# Mutating a minibinder against MinC

A tyrosine presents its aromatic ring and hydroxyl from a β-strand of MinC, a bacterial inhibitor of septum formation, here from Pseudomonadota. A 94-residue minibinder is modelled against the surface around it. All structures and binding outcomes here are computed rather than measured.

Target: MESARAAGLAAAPDAPPARAEAPAAEVREVVREVVHEVEVVREVPVAGPGTVVVDKPLRSGQQVYARGADLVVMAVVSFGAEVIADGNIHVYAPLRGRAIAGARGNTEARIFSTCLEPQLVSIAGIYRTTETELPDNVRGKPAQVRLDGEKLLFEPLA

Starting binder: LPEKLKFTFGGTEYVLSMSLYSLNGDDPDKPLLLDVIRRIFRDIRRKSGGDLNSKRVQSIFLELYVFAVNFQLKYQKDPDEPIPTFNQFIEKLQ

Backbone model:
């Protein structure tokens, strides 16, 4: 597998290639370059998680789970529908059902919606249900949900 | 993931802890989580007089559902095991 391939547009067209070890035989002043390679942890590109995209409305009783991935939903998540992801969840439509992000414990996951009206949101097992109404500045409006410690924060999108 | 779920209903405090249960009965010293949740469900049904549609009861069932989903994802051995929907979860509780 090769290092700079995916990220390398701006940084890598001519990218300083990961240098091979210094030549073994030529001993003059090249010693310095070989020592560098011995101590350097080479950065290996790791493929990022995929993104699952759902273009259809989700109705009551329907579920989508994005395992190991982010989830992007381009249509309504109705009351009684469920969207689950190991990563982030984006709903570019009303989110009226249930959203479970960071489902395997990723506390950095977030939930985004252009119209946040959920039955339940959860990030990494920390949850909020509809028993208490969301504040006016986020309810039914563009908003994000994120964790700060063990507390869910609900913030308008700018 | 939080280890515990805690809530109060009808004067009773319920506490669940992930370390106390098994998913598939593979630990004979631990009850199945689903069986524990079934007992809680029956107790709530009795205390609510059968009215399971209140905001409070539905919120509790959603909390139990999230706990069960997180428990399954943490302990399942088959990564392709389907996650039950909330409706399927409730059906298992009767």
């Amino acid at each position: 597998m090769e290092s700079a391939r995916a990220a390398g547009l701006a940084a890598a067209p001519d990218a300083p290639p990961a240098r091979a070890e210094a030549p073994a035989a030529e001993v003059r002043e090249v010693v310095r370059e070989v020592v560098h390679e011995v101590e350097v942890v080479r950065e290996v590109p790791v493929a990022g998680p995929g993104t699952v995209v759902v273009d259809k409305p989700l109705r009551s009783g329907q579920q989508v789970y994005a395992r190991g991935a982010d989830l992007v939903v381009m249509a309504v998540v109705s009351f009684g529908a469920e969207v689950i992801a190991d990563g982030n969840i984006h709903v570019y439509a009303p989110l009226r059902g249930r959203a479970i992000a960071g489902a395997r414990g990723n506390t950095e996951a977030r939930i985004f919606s252009t119209c946040l009206e959920p039955q339940l949101v959860s990030i990494a097992g920390i949850y909020r249900t509809t028993e208490t109404e969301l504040p006016d500045n986020v309810r039914g409006k563009p908003a994000q949900v994120r964790l700060d410690g063990e507390k869910l924060l609900f913030e308008p999108l700018a | 993931l939080p280890e515990k779920l805690k809530f109060t209903f009808g004067g009773t405090e319920y506490v669940l802890s992930m370390s106390l249960y098994s998913l598939n009965g593979d630990d004979p010293d631990k009850p199945l989580l689903l069986d524990v949740i079934r007992r809680i469900f029956r107790d709530i049904r009795r205390k609510s007089g059968g009215d399971l549609n209140s905001k409070r009861v539905q919120s509790i069932f959603l909390e139990l559902y999230v706990f069960a989903v997180n428990f399954q994802l943490k302990y399942q051995k088959d990564p392709d095991e389907p996650i039950p929907t909330f409706n399927q979860f409730i059906e298992k509780l009767q």

That tyrosine is the target's Tyr127. The binder's second helix lies across it and the neighbouring strands, while binder loops reach the target's Ala124 and Gln63.

## Leu62 to Gln

The binder's Leu62, in the second helix, rests against the target's Thr129. The binding prediction for Leu62 to Gln is essentially no change, so leucine stays. The pose shifts and glutamine hydrogen-bonds to the target's Arg98, perhaps making up for the lost packing.

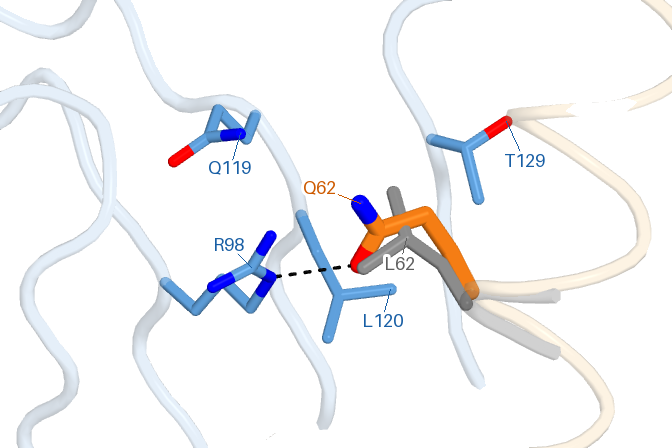
Leu62 to Gln, with the old side chain gray, the new one orange, and target Arg98, Gln119, Leu120 and Thr129 blue. In every panel, a dashed line is a polar contact in that particular model; the text counts only contacts that most of the models share.

## Pro2 to Arg and Glu63 to Arg

The binder's Pro2, in the N-terminal loop, touches target Gly125 and Ile126, while its helical Glu63 lies against and hydrogen-bonds to target Tyr127. According to the structural model, changing both to arginine increases binding, making this the best design so far.

Arg2 keeps proline's contacts and adds a salt bridge to target Glu150. It also forms a backbone hydrogen bond with target Ala124, plausibly using the amide hydrogen that proline lacks. Arg63 stays against the tyrosine without the hydrogen bond. The contacts point toward Arg2, but neither mutation is tested alone.

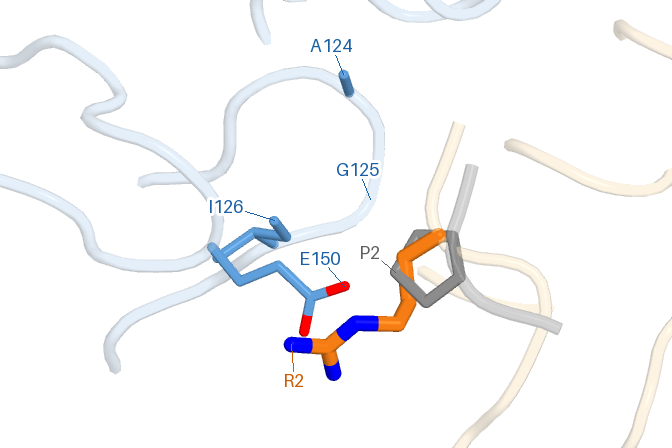
Pro2 to Arg, beside target Ala124, Gly125, Ile126 and Glu150.

## Lys55 to Pro

The binder's Lys55, in the second helix, makes no lasting target contact. With proline here, predicted binding is weaker than in the best design so far, and lysine stays. The pose moves, possibly because proline distorts a helix that carries much of the interface.

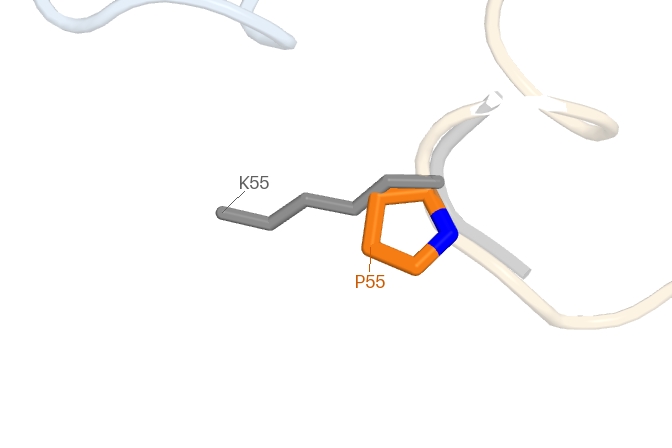
Lys55 to Pro, with no target residue close enough to draw.

## Val66 to Phe and Lys77 to Leu

The binder's helical Val66 meets target Leu120, and its loop residue Lys77 has no steady partner. The binding prediction for Val66 to Phe with Lys77 to Leu is a large loss, and both are dropped.

Phenylalanine touches target Ile100, Leu120, Ser122 and Tyr127, but in a different pose, while Leu77 gains no partner. The ring may be too bulky for the original fit, although the leucine could share the blame. Touching more residues need not mean fitting better.

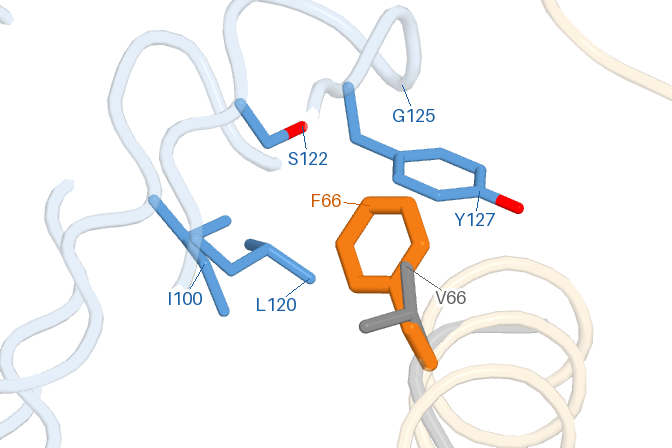
Val66 to Phe, with the old binder laid onto the new pose, near target Ile100, Leu120, Ser122, Gly125 and Tyr127.

## Gln76 to Asp

The binder's loop residue Gln76 only grazes target Arg67. In the model, aspartate here greatly decreases binding and is rejected. Despite its complementary charge, it makes no steady target contact, perhaps being too short. The pose shifts and binder Pro79 loses its packing against that arginine, which may contribute.

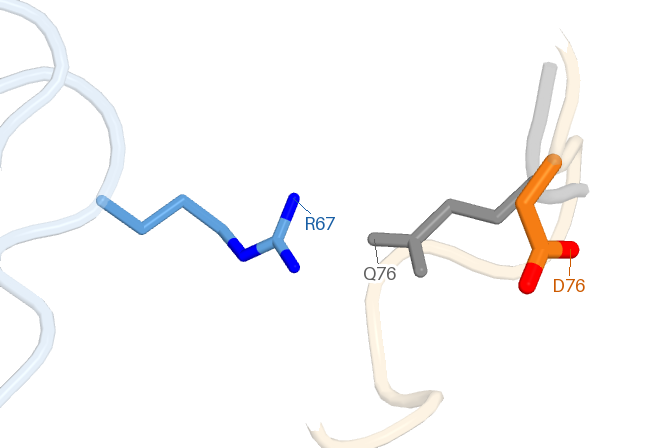
Gln76 to Asp, beside target Arg67.

## Ser19 to Glu

The binder's Ser19 sits in a loop with no regular target contact. With glutamate here, predicted binding improves, and this mutant becomes the best design so far. The pose shifts, but Glu19 finds no target partner either, so its contacts do not explain the gain.

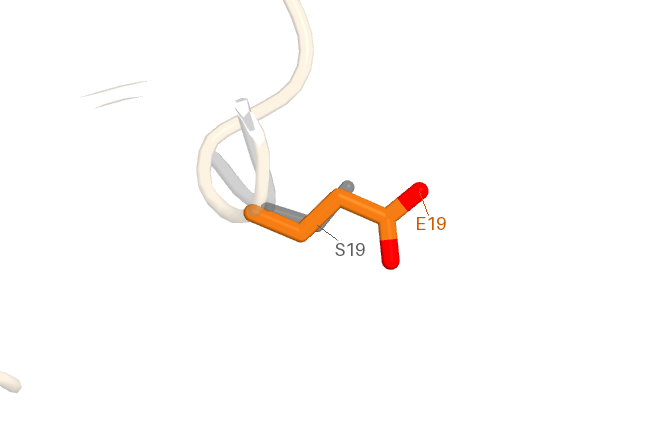
Ser19 to Glu, with no target residue within drawing range.

## Pro84 to Leu

The binder's loop residue Pro84 hydrogen-bonds through its backbone to target Gln63. The computed result for Pro84 to Leu is about the same binding, so proline stays. The bond survives a shift in pose, as suits a contact that needs no particular side chain.

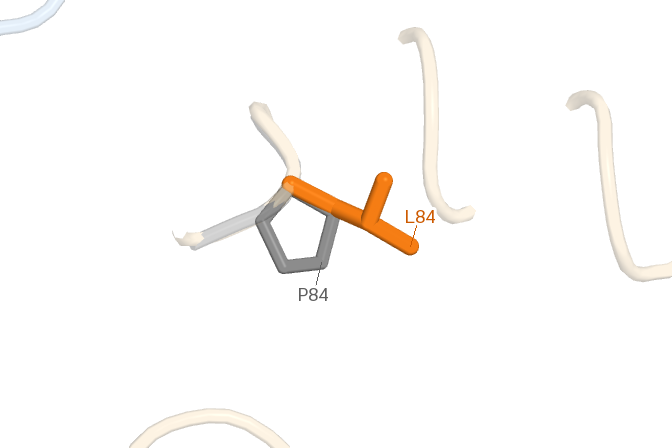
Pro84 to Leu, with no target residue drawn.

## Ser17 to Val and Leu62 to Glu

The binder's Ser17, in the second strand, has no stable target contact, while its Leu62 touches target Thr129. According to the model, valine at 17 with glutamate at 62 sharply decreases binding. Neither is kept.

Val17 gains no contact. Glu62 forms a salt bridge with target Arg98 and touches target Leu120 and Thr129. However, the pose shifts, breaking the bonds from binder Arg2 to target Glu150 and from binder Asn70 to target Ala103. These losses may outweigh the new bridge.

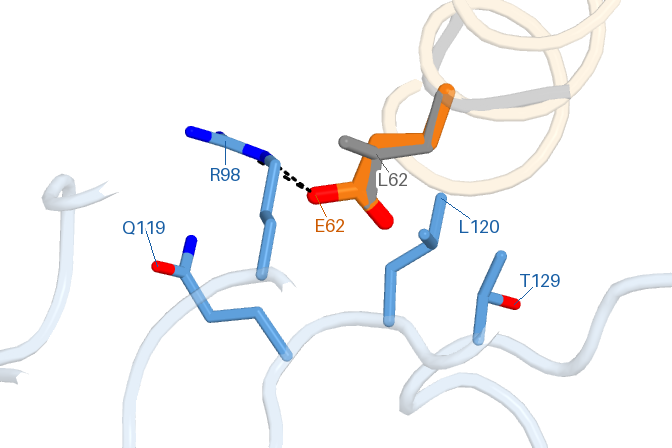
Leu62 to Glu, with the old binder laid onto the new pose, near target Arg98, Gln119, Leu120 and Thr129.

## Leu62 to Glu and Gln76 to Arg

Glutamate again replaces the binder leucine resting on target Thr129, now with arginine replacing the glutamine that skims target Arg67. Predicted binding is about level with the best design so far, which stands.

Glu62 again pairs with target Arg98, while Arg76 brings a like charge near target Arg67. Attraction and repulsion may cancel. The result casts suspicion on Val17 in the previous mutant, without isolating it.

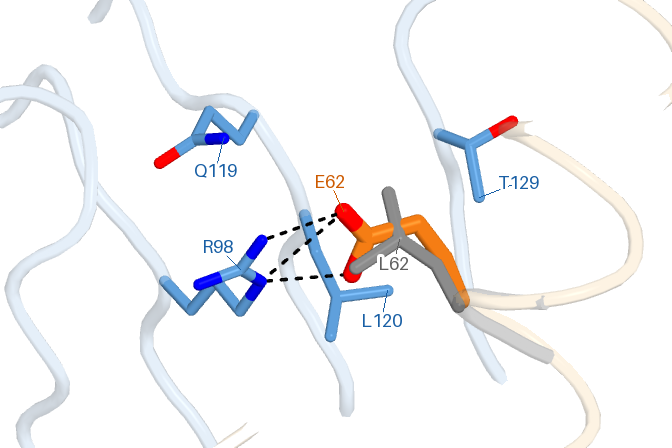
Leu62 to Glu, with the old binder overlaid on this mutant's pose, beside target Arg98, Gln119, Leu120 and Thr129.

## Asn70 to Gln

The binder's helical Asn70 hydrogen-bonds to the backbone of target Ala103. The binding prediction for Asn70 to Gln is a loss, so asparagine stays. Glutamine keeps the bond and reaches target Gly125, but binder Leu1 and Pro79 lose packing and Arg2 loses its salt bridge. The extra methylene probably nudges the binder out of place.

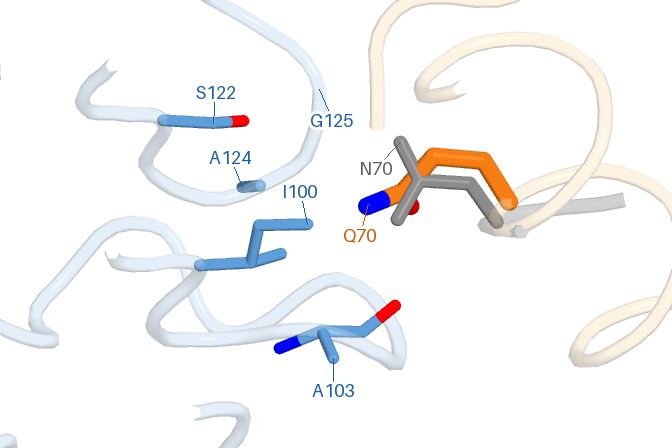
Asn70 to Gln, among target Ile100, Ala103, Ser122, Ala124 and Gly125.

## Arg39 to Asp and Gln76 to Arg

The binder's Arg39, in the first helix, has no steady target partner, and its Gln76 brushes target Arg67. In the model, aspartate at 39 with arginine at 76 greatly decreases binding, and both are discarded. No reliable pose emerges, so contacts cannot be read. Arg76 appears tolerated alongside Glu62, making Asp39 the likelier, though unproven, cause.

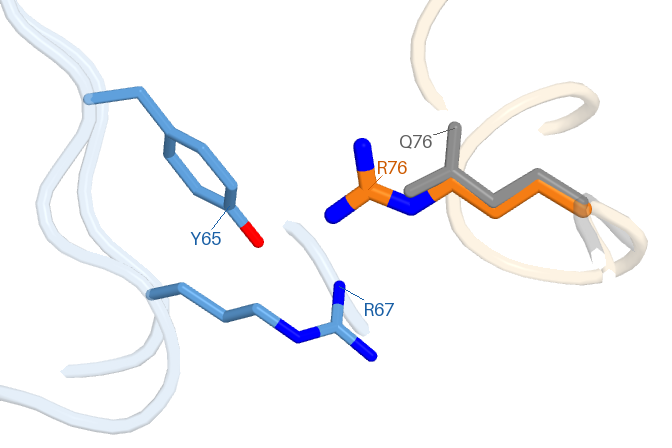
Gln76 to Arg, with the mutant laid onto the earlier design's pose, near target Tyr65 and Arg67.

## Arg2 to Leu and Ile83 to Arg

The binder's Arg2 engages target Ala124, Gly125, Ile126 and Glu150. Its loop residue Ile83 bonds through its backbone to target Gln63 and nestles against target Gln63, Tyr65 and Ile84. With leucine at 2 and arginine at 83, predicted binding is much weaker, and the pair is rejected.

Leu2 keeps all of that position's contacts except the salt bridge, and Arg83 loses target Ile84. The shifted binder also loses hydrogen bonds from Arg63 and Asn70. Removing a charge pair and placing a charge on a hydrophobic patch may both be costly.

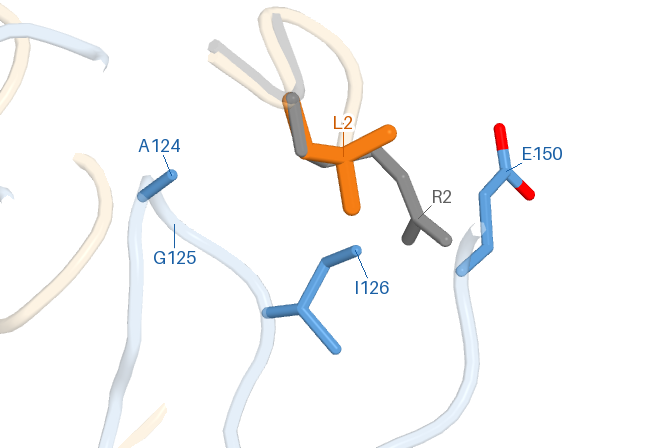
Arg2 to Leu, beside target Ala124, Gly125, Ile126 and Glu150.

## Pro79 to Gly

The binder's loop residue Pro79 leans on target Arg67. The binding prediction for Pro79 to Gly is a loss, so proline remains. Glycine gives up the contact and the pose shifts, suggesting that the ring supplies useful packing, stiffness or both.

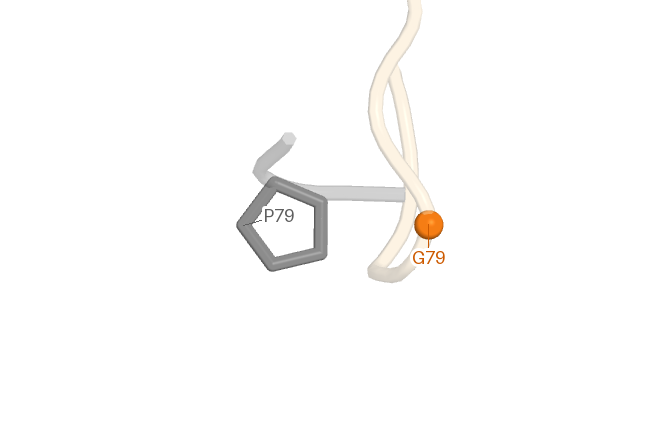
Pro79 to Gly, with the old binder laid onto the new pose and no target residue near enough to draw.

## Gly10 to Asn and Ser59 to Asp

The binder's loop residue Gly10 makes no lasting target contact, while its helical Ser59 hydrogen-bonds to target Thr129 and Glu131. According to the model, asparagine at 10 with aspartate at 59 greatly decreases binding. Neither is retained.

Asp59 keeps the threonine bond but sits close to the negatively charged glutamate. In the shifted pose, binder Arg63 pairs with that glutamate and Arg2 loses its salt bridge. Repulsion is a plausible cause, though Asn10, still without a target partner, might strain its loop.

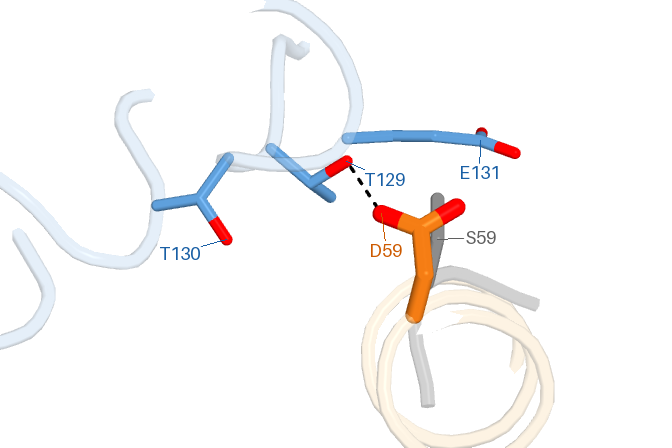
Ser59 to Asp, near target Thr129, Thr130 and Glu131.

## Leu5 to Lys

The binder's Leu5, in the first strand, lies against target Tyr127. With lysine here, predicted binding weakens, so leucine stays. Lysine instead hydrogen-bonds to the backbone of target Gly125, and the shifted binder loses hydrogen bonds from Arg2 and Arg63. The tyrosine ring appears to prefer a nonpolar neighbour here.

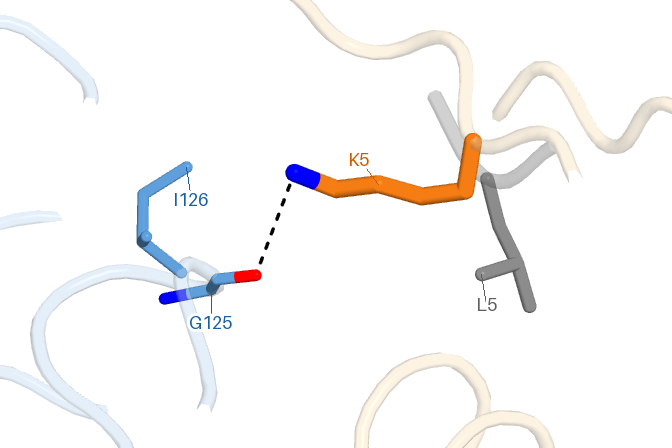
Leu5 to Lys, with the old binder laid onto the new pose, beside target Gly125 and Ile126.

## What MinC wants from a binder

The overall best design carries Pro2 to Arg, Ser19 to Glu and Glu63 to Arg. It is predicted to bind far better than the start, with a confidently modelled interface.

Final binder: LREKLKFTFGGTEYVLSMELYSLNGDDPDKPLLLDVIRRIFRDIRRKSGGDLNSKRVQSIFLRLYVFAVNFQLKYQKDPDEPIPTFNQFIEKLQ

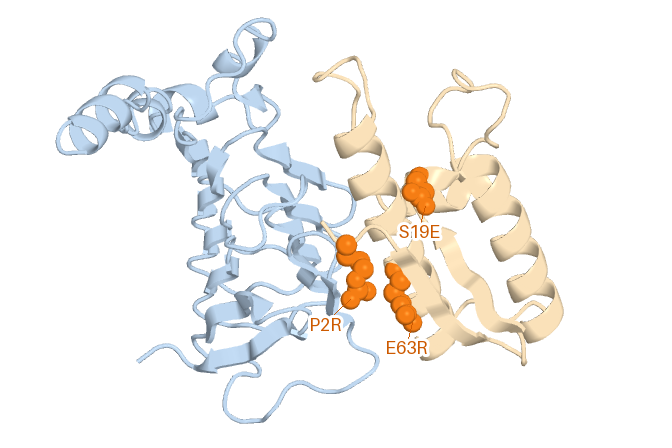
The final complex, with the target pale blue, the binder pale orange and the mutated side chains as orange spheres.

Near the binder's N-terminus, the predictions favor arginine at 2, reaching target Ala124 and Glu150, and a nonpolar side chain at 5 against target Tyr127. Binder Arg63 both touches and hydrogen-bonds to that tyrosine in this design, though its own contribution is not isolated.

Along the binder's second helix, they favor a small, neutral hydrogen-bonding residue at 59, a compact hydrophobe at 66 and asparagine at 70, with the first two inferred from paired mutations. In its loops, they favor proline at 79, probably a hydrophobe at 83 and, for unclear reasons, glutamate at 19. Positions 62 and 84 tolerate some change. Binder Leu1, Tyr65, Leu73 and Phe86 also carry the interface but remain untested.

The predictions argue against proline at binder position 55, extra bulk at 66 or 70, acids at 59 or 76, and positive charge at 5 or 83. A new contact is expected to help little if making it displaces those already in place.